# Side-chain substitutions in a minibinder against a DUF3240 protein

The target is a DUF3240 domain-containing protein from a Spirochaetaceae bacterium.

Target sequence: MDVTRTEIIANRALEEDIIERLREHGVPPLYTKVPAVHGAGSSGERHGDHVWPEENVLFLFYTDGAVARTIVDVVRSIKRQYPDTGVKLYQYQVDAIVL

Starting binder sequence: GIDKKKVEEVVKEVIKGSPDPKDLKKLAVEFFKKFKDLGFDEVFIGPLDPEKNIFLLLVPNFNDDFPIKALEITFQVTKDGDVKDIEILIFKNN

This is the structural model for those sequences.
């Protein structure tokens, strides 16, 4: 069975907005949340020794393609509304093995 | 090339060199130094199970020409500062 894994890494300030908007768009509240996520990356590399200064939250979803596309659309809308606030989204195709 | 053995070596090296393996902000910086040398763009680390000291380390890459799209790593830090139960998923670019 084909499943899409969606990862949202977002500034913790957006946590409640993400949850509410996903609910409003009919995305089932079936996700894993990892709080207190810290990052470091190449954008700091361009300007030297920058660290991601704020705490993030990670959401992990395993859904069909239609729900996964809805999640992308919601997150894009959030990014347009808050363009200066950190949000990243990653998706991978995985297999769900029926036991 | 980058394989699971190399990734394990990085995890063990960073944790062994850390004076405080619970300082995730500092660990993110140290992991990024190592993974940047391997061609990755970012790392993210978070507490998957704080009571057992199990951590989740995500290592994405934004470059579609890079052979690896992301690494997902979980590992446990013992009370003695050793690393055990390293699990690695490699997501490849097609």
């Amino acid at each position: 069975m084909d499943v899409t894994r969606t990862e949202i890494i977002a500034n913790r300030a957006l946590e409640e907005d993400i949850i509410e908007r996903l609910r409003e768009h009919g995305v089932p509240p079936l996700y894993t949340k990892v709080p207190a996520v810290h990052g470091a990356g190449s954008s700091g590399e361009r300007h030297g020794d920058h660290v991601w200064p704020e705490e993030n939250v990670l959401f992990l979803f395993y859904t069909d393609g239609a729900v996964a596309r809805t999640i992308v659309d919601v997150v894009r809308s959030i990014k347009r509304q808050y363009p200066d606030t950190g949000v990243k989204l990653y998706q991978y195709q995985v297999d769900a093995i029926v036991l | 090339g980058i394989d699971k053995k190399k990734v394990e070596e990085v995890v063990k090296e960073v944790i062994k060199g850390s004076p405080d393996p619970k300082d995730l902000k500092k660990l993110a910086v140290e992991f990024f130094k190592k993974f940047k040398d391997l061609g990755f763009d970012e790392v993210f680390i978070g507490p998957l199970d704080p009571e057992k000291n199990i951590f989740l380390l995500l290592v994405p890459n934004f470059n579609d020409d890079f052979p690896i799209k992301a690494l997902e790593i979980t590992f446990q830090v013992t009370k003695d500062g050793d690393v055990k139960d390293i699990e690695i998923l490699i997501f490849k670019n097609n």

Every structure here, and every verdict on whether binding rises, falls or holds, comes from computation rather than measurement.

## Mutant 1: position 66

Asparagine in place of the binder's Phe66 leaves predicted binding about the same. Neither side chain at this loop position keeps steady contact with the target, which probably explains the indifference. The starting design remains the template, the best design so far, on which each new mutant is built.

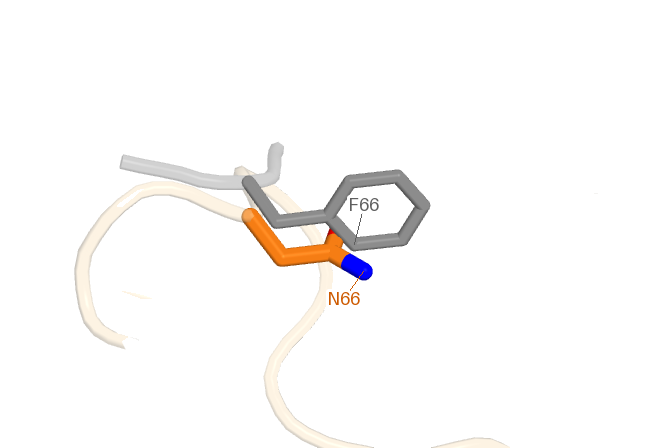
Asparagine in place of Phe66, with the old side chain gray and the new one orange; target residues, blue in these close-ups, are too distant to be drawn. Dashes in these pictures mark polar contacts in a single prediction; some don't hold up in repeat predictions, and the text doesn't count them.

## Mutant 2: positions 25 and 42

With glutamate in place of Lys25 and leucine in place of Glu42, the binder holds level in the prediction. Position 25, in the second helix, shifts its contact from target Val51 to His38. Glu42, in the first strand, lies against target Gly41, hydrogen-bonds to Trp52 and forms a salt bridge with Lys88; leucine simply rests on Trp52. Binder Val43 gains packing on target Ala40. The polar bonds may be dispensable, or the new packing may offset their loss. The template is unchanged.

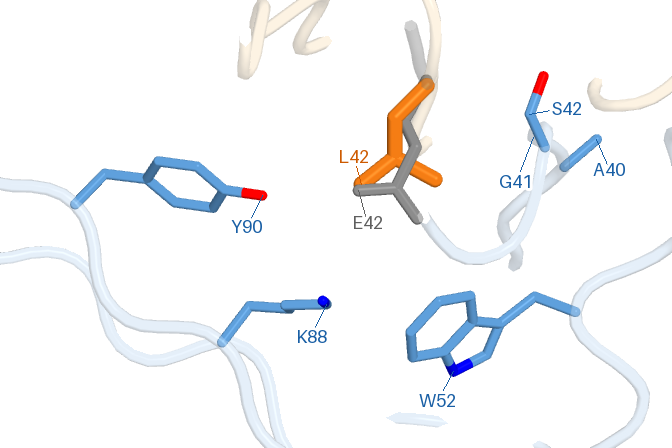
Leucine in place of Glu42, near target Gly41, Trp52 and Lys88.

## Mutant 3: positions 56 and 91

Isoleucine in place of Leu56, together with tyrosine in place of Phe91, is predicted to boost binding. In the second strand, Leu56 only grazes target Val34 and Leu58, whereas the β-branched isoleucine settles against target Leu58. In the fifth strand, Tyr91 keeps the contact with target Tyr92 but gives up Val94. Binder Glu42 also stops packing on target Lys88. A snugger hydrophobic fit at 56 is a plausible source of the gain, though neither substitution is tested alone. Both enter the template.

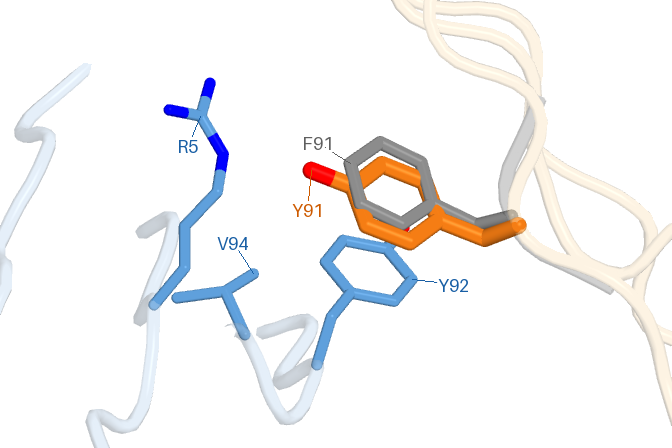
Tyrosine in place of Phe91, near target Arg5, Tyr92 and Val94.

## Mutant 4: positions 32, 47 and 91

This mutant has lysine in place of Phe32, glycine in place of Pro47 and phenylalanine in place of Tyr91, and is predicted to bind far worse. Lys32, in the second helix, still covers target Ala40 and Gly41 and also reaches Ser42, but a flexible, charged chain may make a poorer cover than an aromatic ring. Pro47 sits on target Ala36, which glycine scarcely reaches, and losing the proline may also loosen the first strand. Phe91 stays on target Tyr92, while binder Ile56 loses target Leu58. The blame cannot be apportioned, and none of the substitutions is kept.

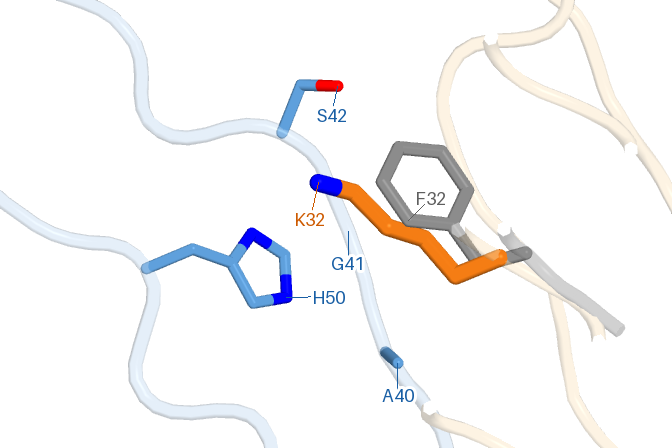
Lysine in place of Phe32, near target Ala40, Gly41 and Ser42.

## Mutant 5: position 44

Tyrosine in place of Phe44 makes no appreciable difference to predicted binding. Both rings extend from the first strand to target Ile9, Val37, Gly39 and Trp52. The hydroxyl adds a hydrogen bond to target Lys88, while binder Glu42 slips off target Gly41. The shared ring packing probably matters more than the extra bond, which must compete with water. The template keeps phenylalanine.

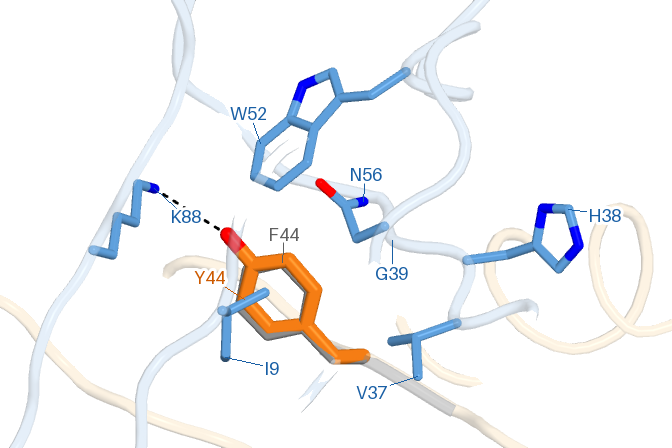
Tyrosine in place of Phe44, among target Ile9, Val37, Gly39, Trp52 and Lys88.

## Mutant 6: positions 29, 46 and 58

With leucine in place of Val29, alanine in place of Gly46 and asparagine in place of Leu58, the binder comes out far behind in the prediction. No reliable complex emerges, so only the old contacts offer clues. Binder Val29 touches target Val51, Gly46 skims target Val34, Ala36 and Val37, and binder Leu58 packs against target Glu7 and Leu58. A methyl group at 46 could crowd the strand, and a polar amide at 58 could spoil a hydrophobic contact. The template stands.

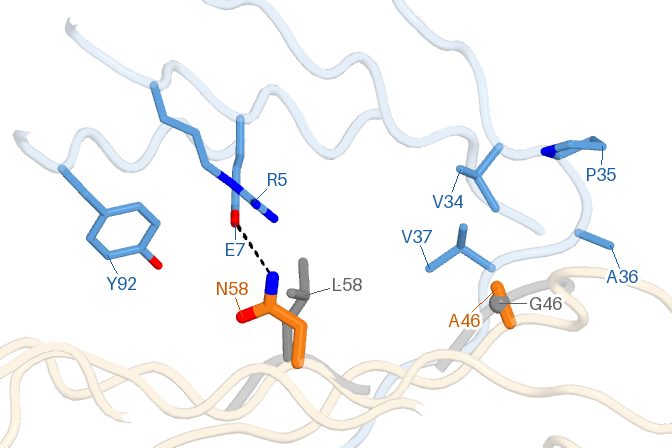
Asparagine in place of Leu58 and alanine in place of Gly46, near target Glu7, Val34, Ala36 and Val37.

## Mutant 7: positions 29, 41 and 58

Phenylalanine in place of Val29, threonine in place of Asp41 and arginine in place of Leu58 are together predicted to diminish binding sharply. Phe29 adds target Asp49 to its contact with Val51, and Thr41 preserves the backbone hydrogen bond to target Ser42. Arg58 forms a salt bridge with target Glu7 and a hydrogen bond to Tyr92, but abandons target Leu58. Elsewhere, binder Ile56 gains target Val34 and binder Glu42 loses target Gly41.

Burying a charge at 58 may cost more than the new bonds repay. Mutant 6 likewise makes this position polar, but both mutants also enlarge residue 29, so the cause remains open. Nothing is carried forward.

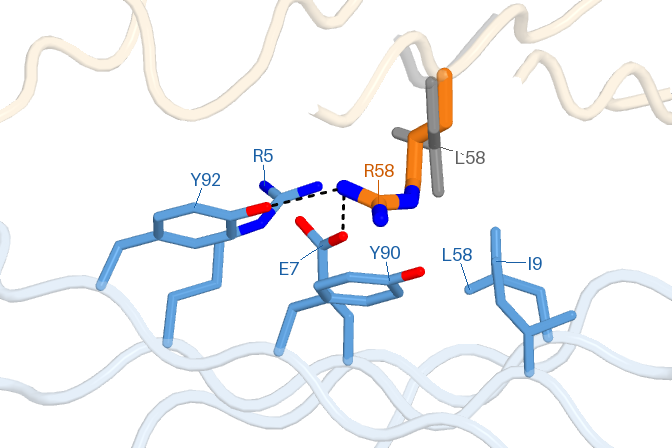
Arginine in place of Leu58, near target Glu7, Leu58 and Tyr92.

## Mutant 8: positions 46, 72 and 91

A binder with methionine in place of Gly46, isoleucine in place of Glu72 and tryptophan in place of Tyr91 is predicted to bind much worse. It has no trustworthy docked structure. Methionine adds bulk where glycine lies close to the target, isoleucine cannot reproduce the third strand's salt bridge from Glu72 to target Arg5, and tryptophan puts a larger ring beside target Tyr92. Any of these could contribute, and the template stays as it is.

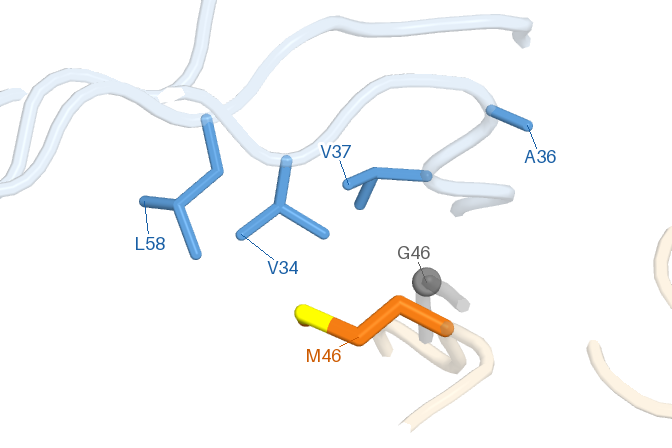
Methionine in place of Gly46, near target Val34, Ala36 and Val37.

## Mutant 9: position 46

Tyrosine in place of Gly46, on its own, falls far behind in the prediction. Again no convincing binding arrangement appears. Glycine's light contact with target Val34, Ala36 and Val37 could be mistaken for a gap worth filling, but more likely there is no room for a side chain. That reading also fits the mutants containing alanine or methionine here. Glycine is retained.

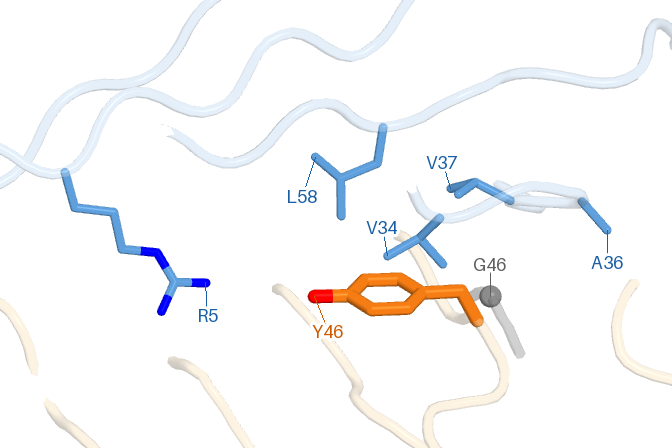
Tyrosine in place of Gly46, near target Val34, Ala36, Val37 and Leu58.

## Mutant 10: positions 45, 47 and 72

Combining arginine in place of Ile45, asparagine in place of Pro47 and proline in place of Glu72 is predicted to diminish binding greatly. The binder cannot be placed with confidence. In the template, Ile45 pairs through its backbone with target His38, and Pro47 rests on target Ala36. The new residues may unsettle this strand, while proline at 72 removes the charge facing target Arg5 and, lacking an amide hydrogen, may disrupt the binder's own sheet. All are discarded.

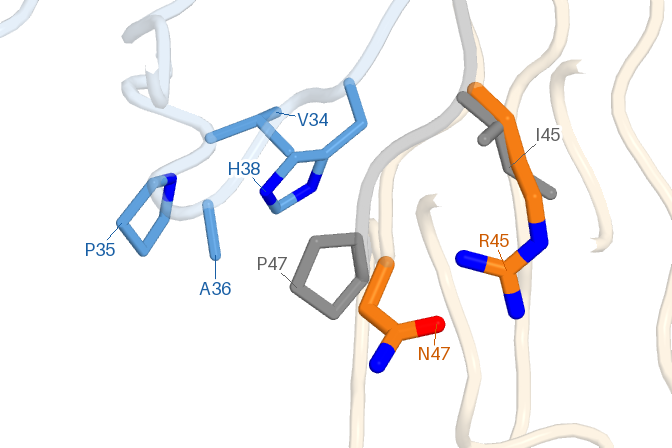
Arginine in place of Ile45 and asparagine in place of Pro47, near target Ala36 and His38.

## Mutant 11: position 42

Glutamine in place of Glu42 is predicted to bind about as well as the template. The neutral amide loses the salt bridge to target Lys88, the hydrogen bond to Trp52 and the contact with Gly41, but still leans on Trp52 and hydrogen-bonds to Tyr90. Binder Phe32 picks up target Asp49, and binder Glu72 gains packing on target Arg5. As with leucine in mutant 2, the charge seems optional when contact with target Trp52 survives. The template keeps glutamate.

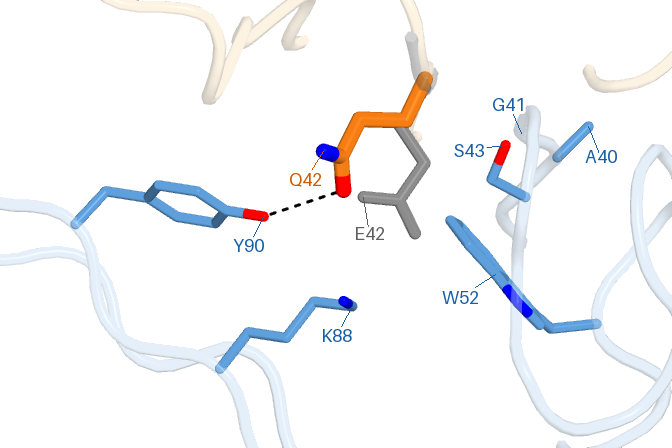
Glutamine in place of Glu42, near target Trp52, Lys88 and Tyr90.

## Mutant 12: positions 28 and 44

With glutamate in place of Ala28 and methionine in place of Phe44, the mutant is predicted to bind far worse. No dependable complex is found. The small Ala28 lets the second helix lie against target His38 and Gly39, where a long, charged side chain may not fit. Methionine is hydrophobic but lacks the flat ring that spans target Ile9, Val37, Gly39 and Trp52. Either could be responsible, and neither is adopted.

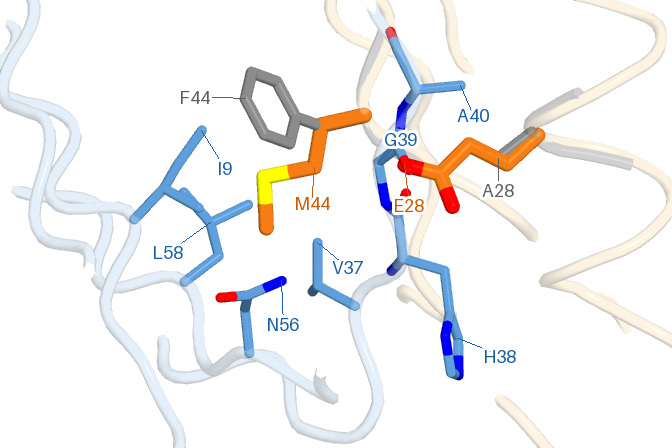
Methionine in place of Phe44 and glutamate in place of Ala28, laid onto the template's pose near target Ile9, Val37, His38 and Gly39.

## Mutant 13: position 60

Lysine in place of Pro60 comes out ahead in the prediction. Proline, in the second strand, only packs on target Tyr90. Lysine preserves that contact and adds a salt bridge to target Glu7 and a hydrogen bond to Tyr92. Binder Glu72 no longer sits close to the like charge of target Glu7. Binder Phe32 and Glu42 gain packing on target Asp49 and Lys88, respectively, while binder Leu58 loses target Glu7 and binder Lys69 loses its hydrogen bond to the backbone of target Gln91.

Arg58 in mutant 7 reaches the same new polar partners, but Lys60 does so with the binder's hydrophobic Leu58 still in place, which may explain the difference. Lys60 joins the template.

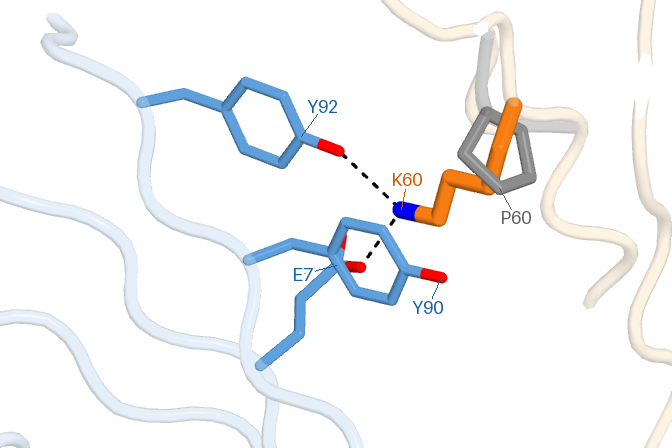
Lysine in place of Pro60, beside target Glu7, Tyr90 and Tyr92.

## Mutant 14: positions 42 and 60

Aspartate in place of Glu42 and glutamate in place of Lys60 leave the binder far behind in the prediction. Its position on the target becomes uncertain. The charge reversal at 60 would be expected to turn attraction to target Glu7 into repulsion, and the shorter aspartate may struggle to reach target Trp52, Lys88 and Tyr90. Their separate effects are unknown, and the template is unchanged.

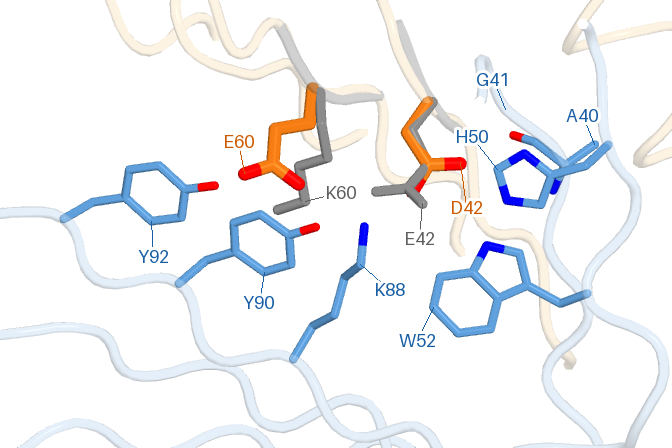
Aspartate in place of Glu42 and glutamate in place of Lys60, laid onto the template's pose near target Trp52, Lys88, Tyr90 and Tyr92.

## Mutant 15: positions 42, 44 and 60

The mutant with serine in place of Glu42, leucine in place of Phe44 and tyrosine in place of Lys60 is predicted to bind much worse. Serine loses glutamate's polar bonds and only brushes target Ala40, Gly41 and Trp52. Leu44 keeps target Ile9, Val37 and Trp52 but trades Gly39 for His38. Tyr60 stays on target Tyr90, yet offers Glu7 only a hydrogen bond and drops the bond to Tyr92. Binder Pro47 and Ile56 also lose target Ala36 and Leu58, respectively. The fit appears to loosen broadly, with no single cause isolated, and the substitutions are not kept.

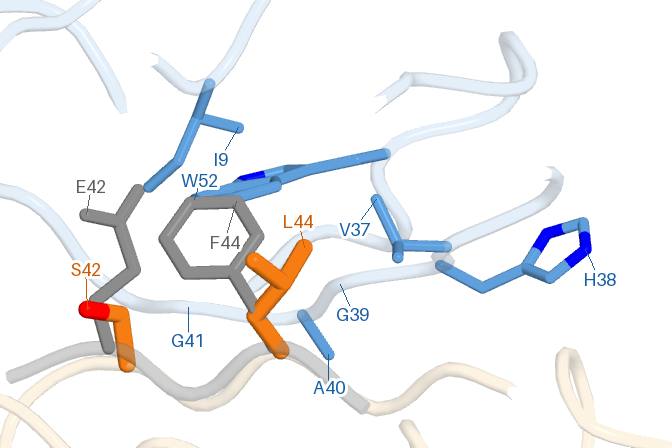
Leucine in place of Phe44 and serine in place of Glu42, near target Ile9, Val37, His38 and Trp52.

## Mutant 16: positions 8, 61 and 91

With lysine in place of Glu8, serine in place of Asn61 and phenylalanine in place of Tyr91, the binder is predicted to bind better. Positions 8, in the first helix, and 61, in the second strand, have no lasting target contact before or after. Phe91 keeps target Tyr92 and now also packs on Arg5. The contacts do not fully explain the gain, since the opposite exchange at 91 accompanies an improvement in mutant 3 and this same exchange accompanies a large loss in mutant 4. All three substitutions are carried forward.

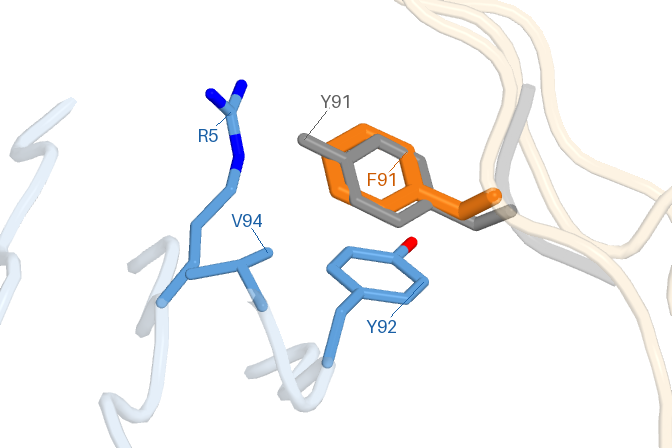
Phenylalanine in place of Tyr91, near target Arg5, Tyr92 and Val94.

## The resulting binder

Mutant 16 is the best design overall. It differs from the start at Lys8, Ile56, Lys60 and Ser61, and is predicted to bind far better, with a confidently modelled interface.

Final binder sequence: GIDKKKVKEVVKEVIKGSPDPKDLKKLAVEFFKKFKDLGFDEVFIGPLDPEKNIFILLVKSFNDDFPIKALEITFQVTKDGDVKDIEILIFKNN

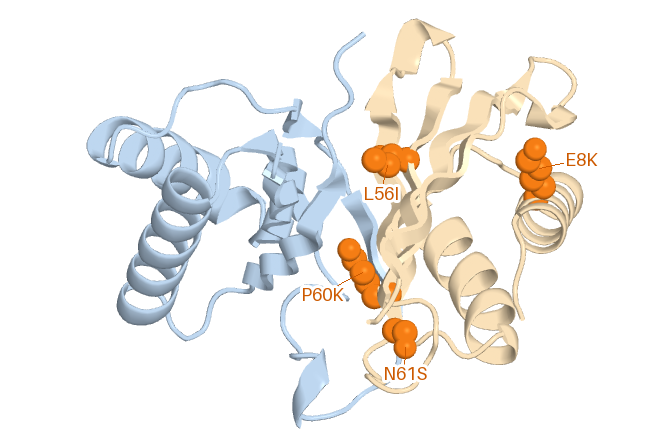
The final complex, with the target pale blue, the binder pale orange and side chains that differ from the start as orange spheres.

## What this target wants from a binder

The predictions favor a binder strand that pairs along the edge of the target's sheet, with Asp41, Val43 and Ile45 bonding through their backbones to target Ser42, Ala40 and His38. On this strand they favor glycine at 46, proline at 47 and an aromatic ring, phenylalanine or tyrosine, at 44 over target Ile9, Val37 and Gly39. Position 42 accepts glutamate, glutamine or leucine, all long enough to pack on target Trp52. The neighboring helix covers target His38 through Ser42, using a small Ala28 and an aromatic Phe32.

Across the sheet, the favored binder puts hydrophobic Ile56 and Leu58 against target Leu58, and phenylalanine or tyrosine at 91 against target Tyr92, which binder Lys69 and Ala70 also touch. Complementary charges complete the interface: binder Lys60 meets target Glu7, and binder Glu72 meets target Arg5. Lys60 is the only gain traced to a single substitution.

The clearest thing to avoid is bulk at binder position 46. The predictions also disfavor polar residues at 58, short or non-aromatic replacements at 42 and 44 respectively, new charges at 28 or 32, and the loss of Pro47, Lys60 or Glu72, although these warnings rest on mutants with several substitutions at once.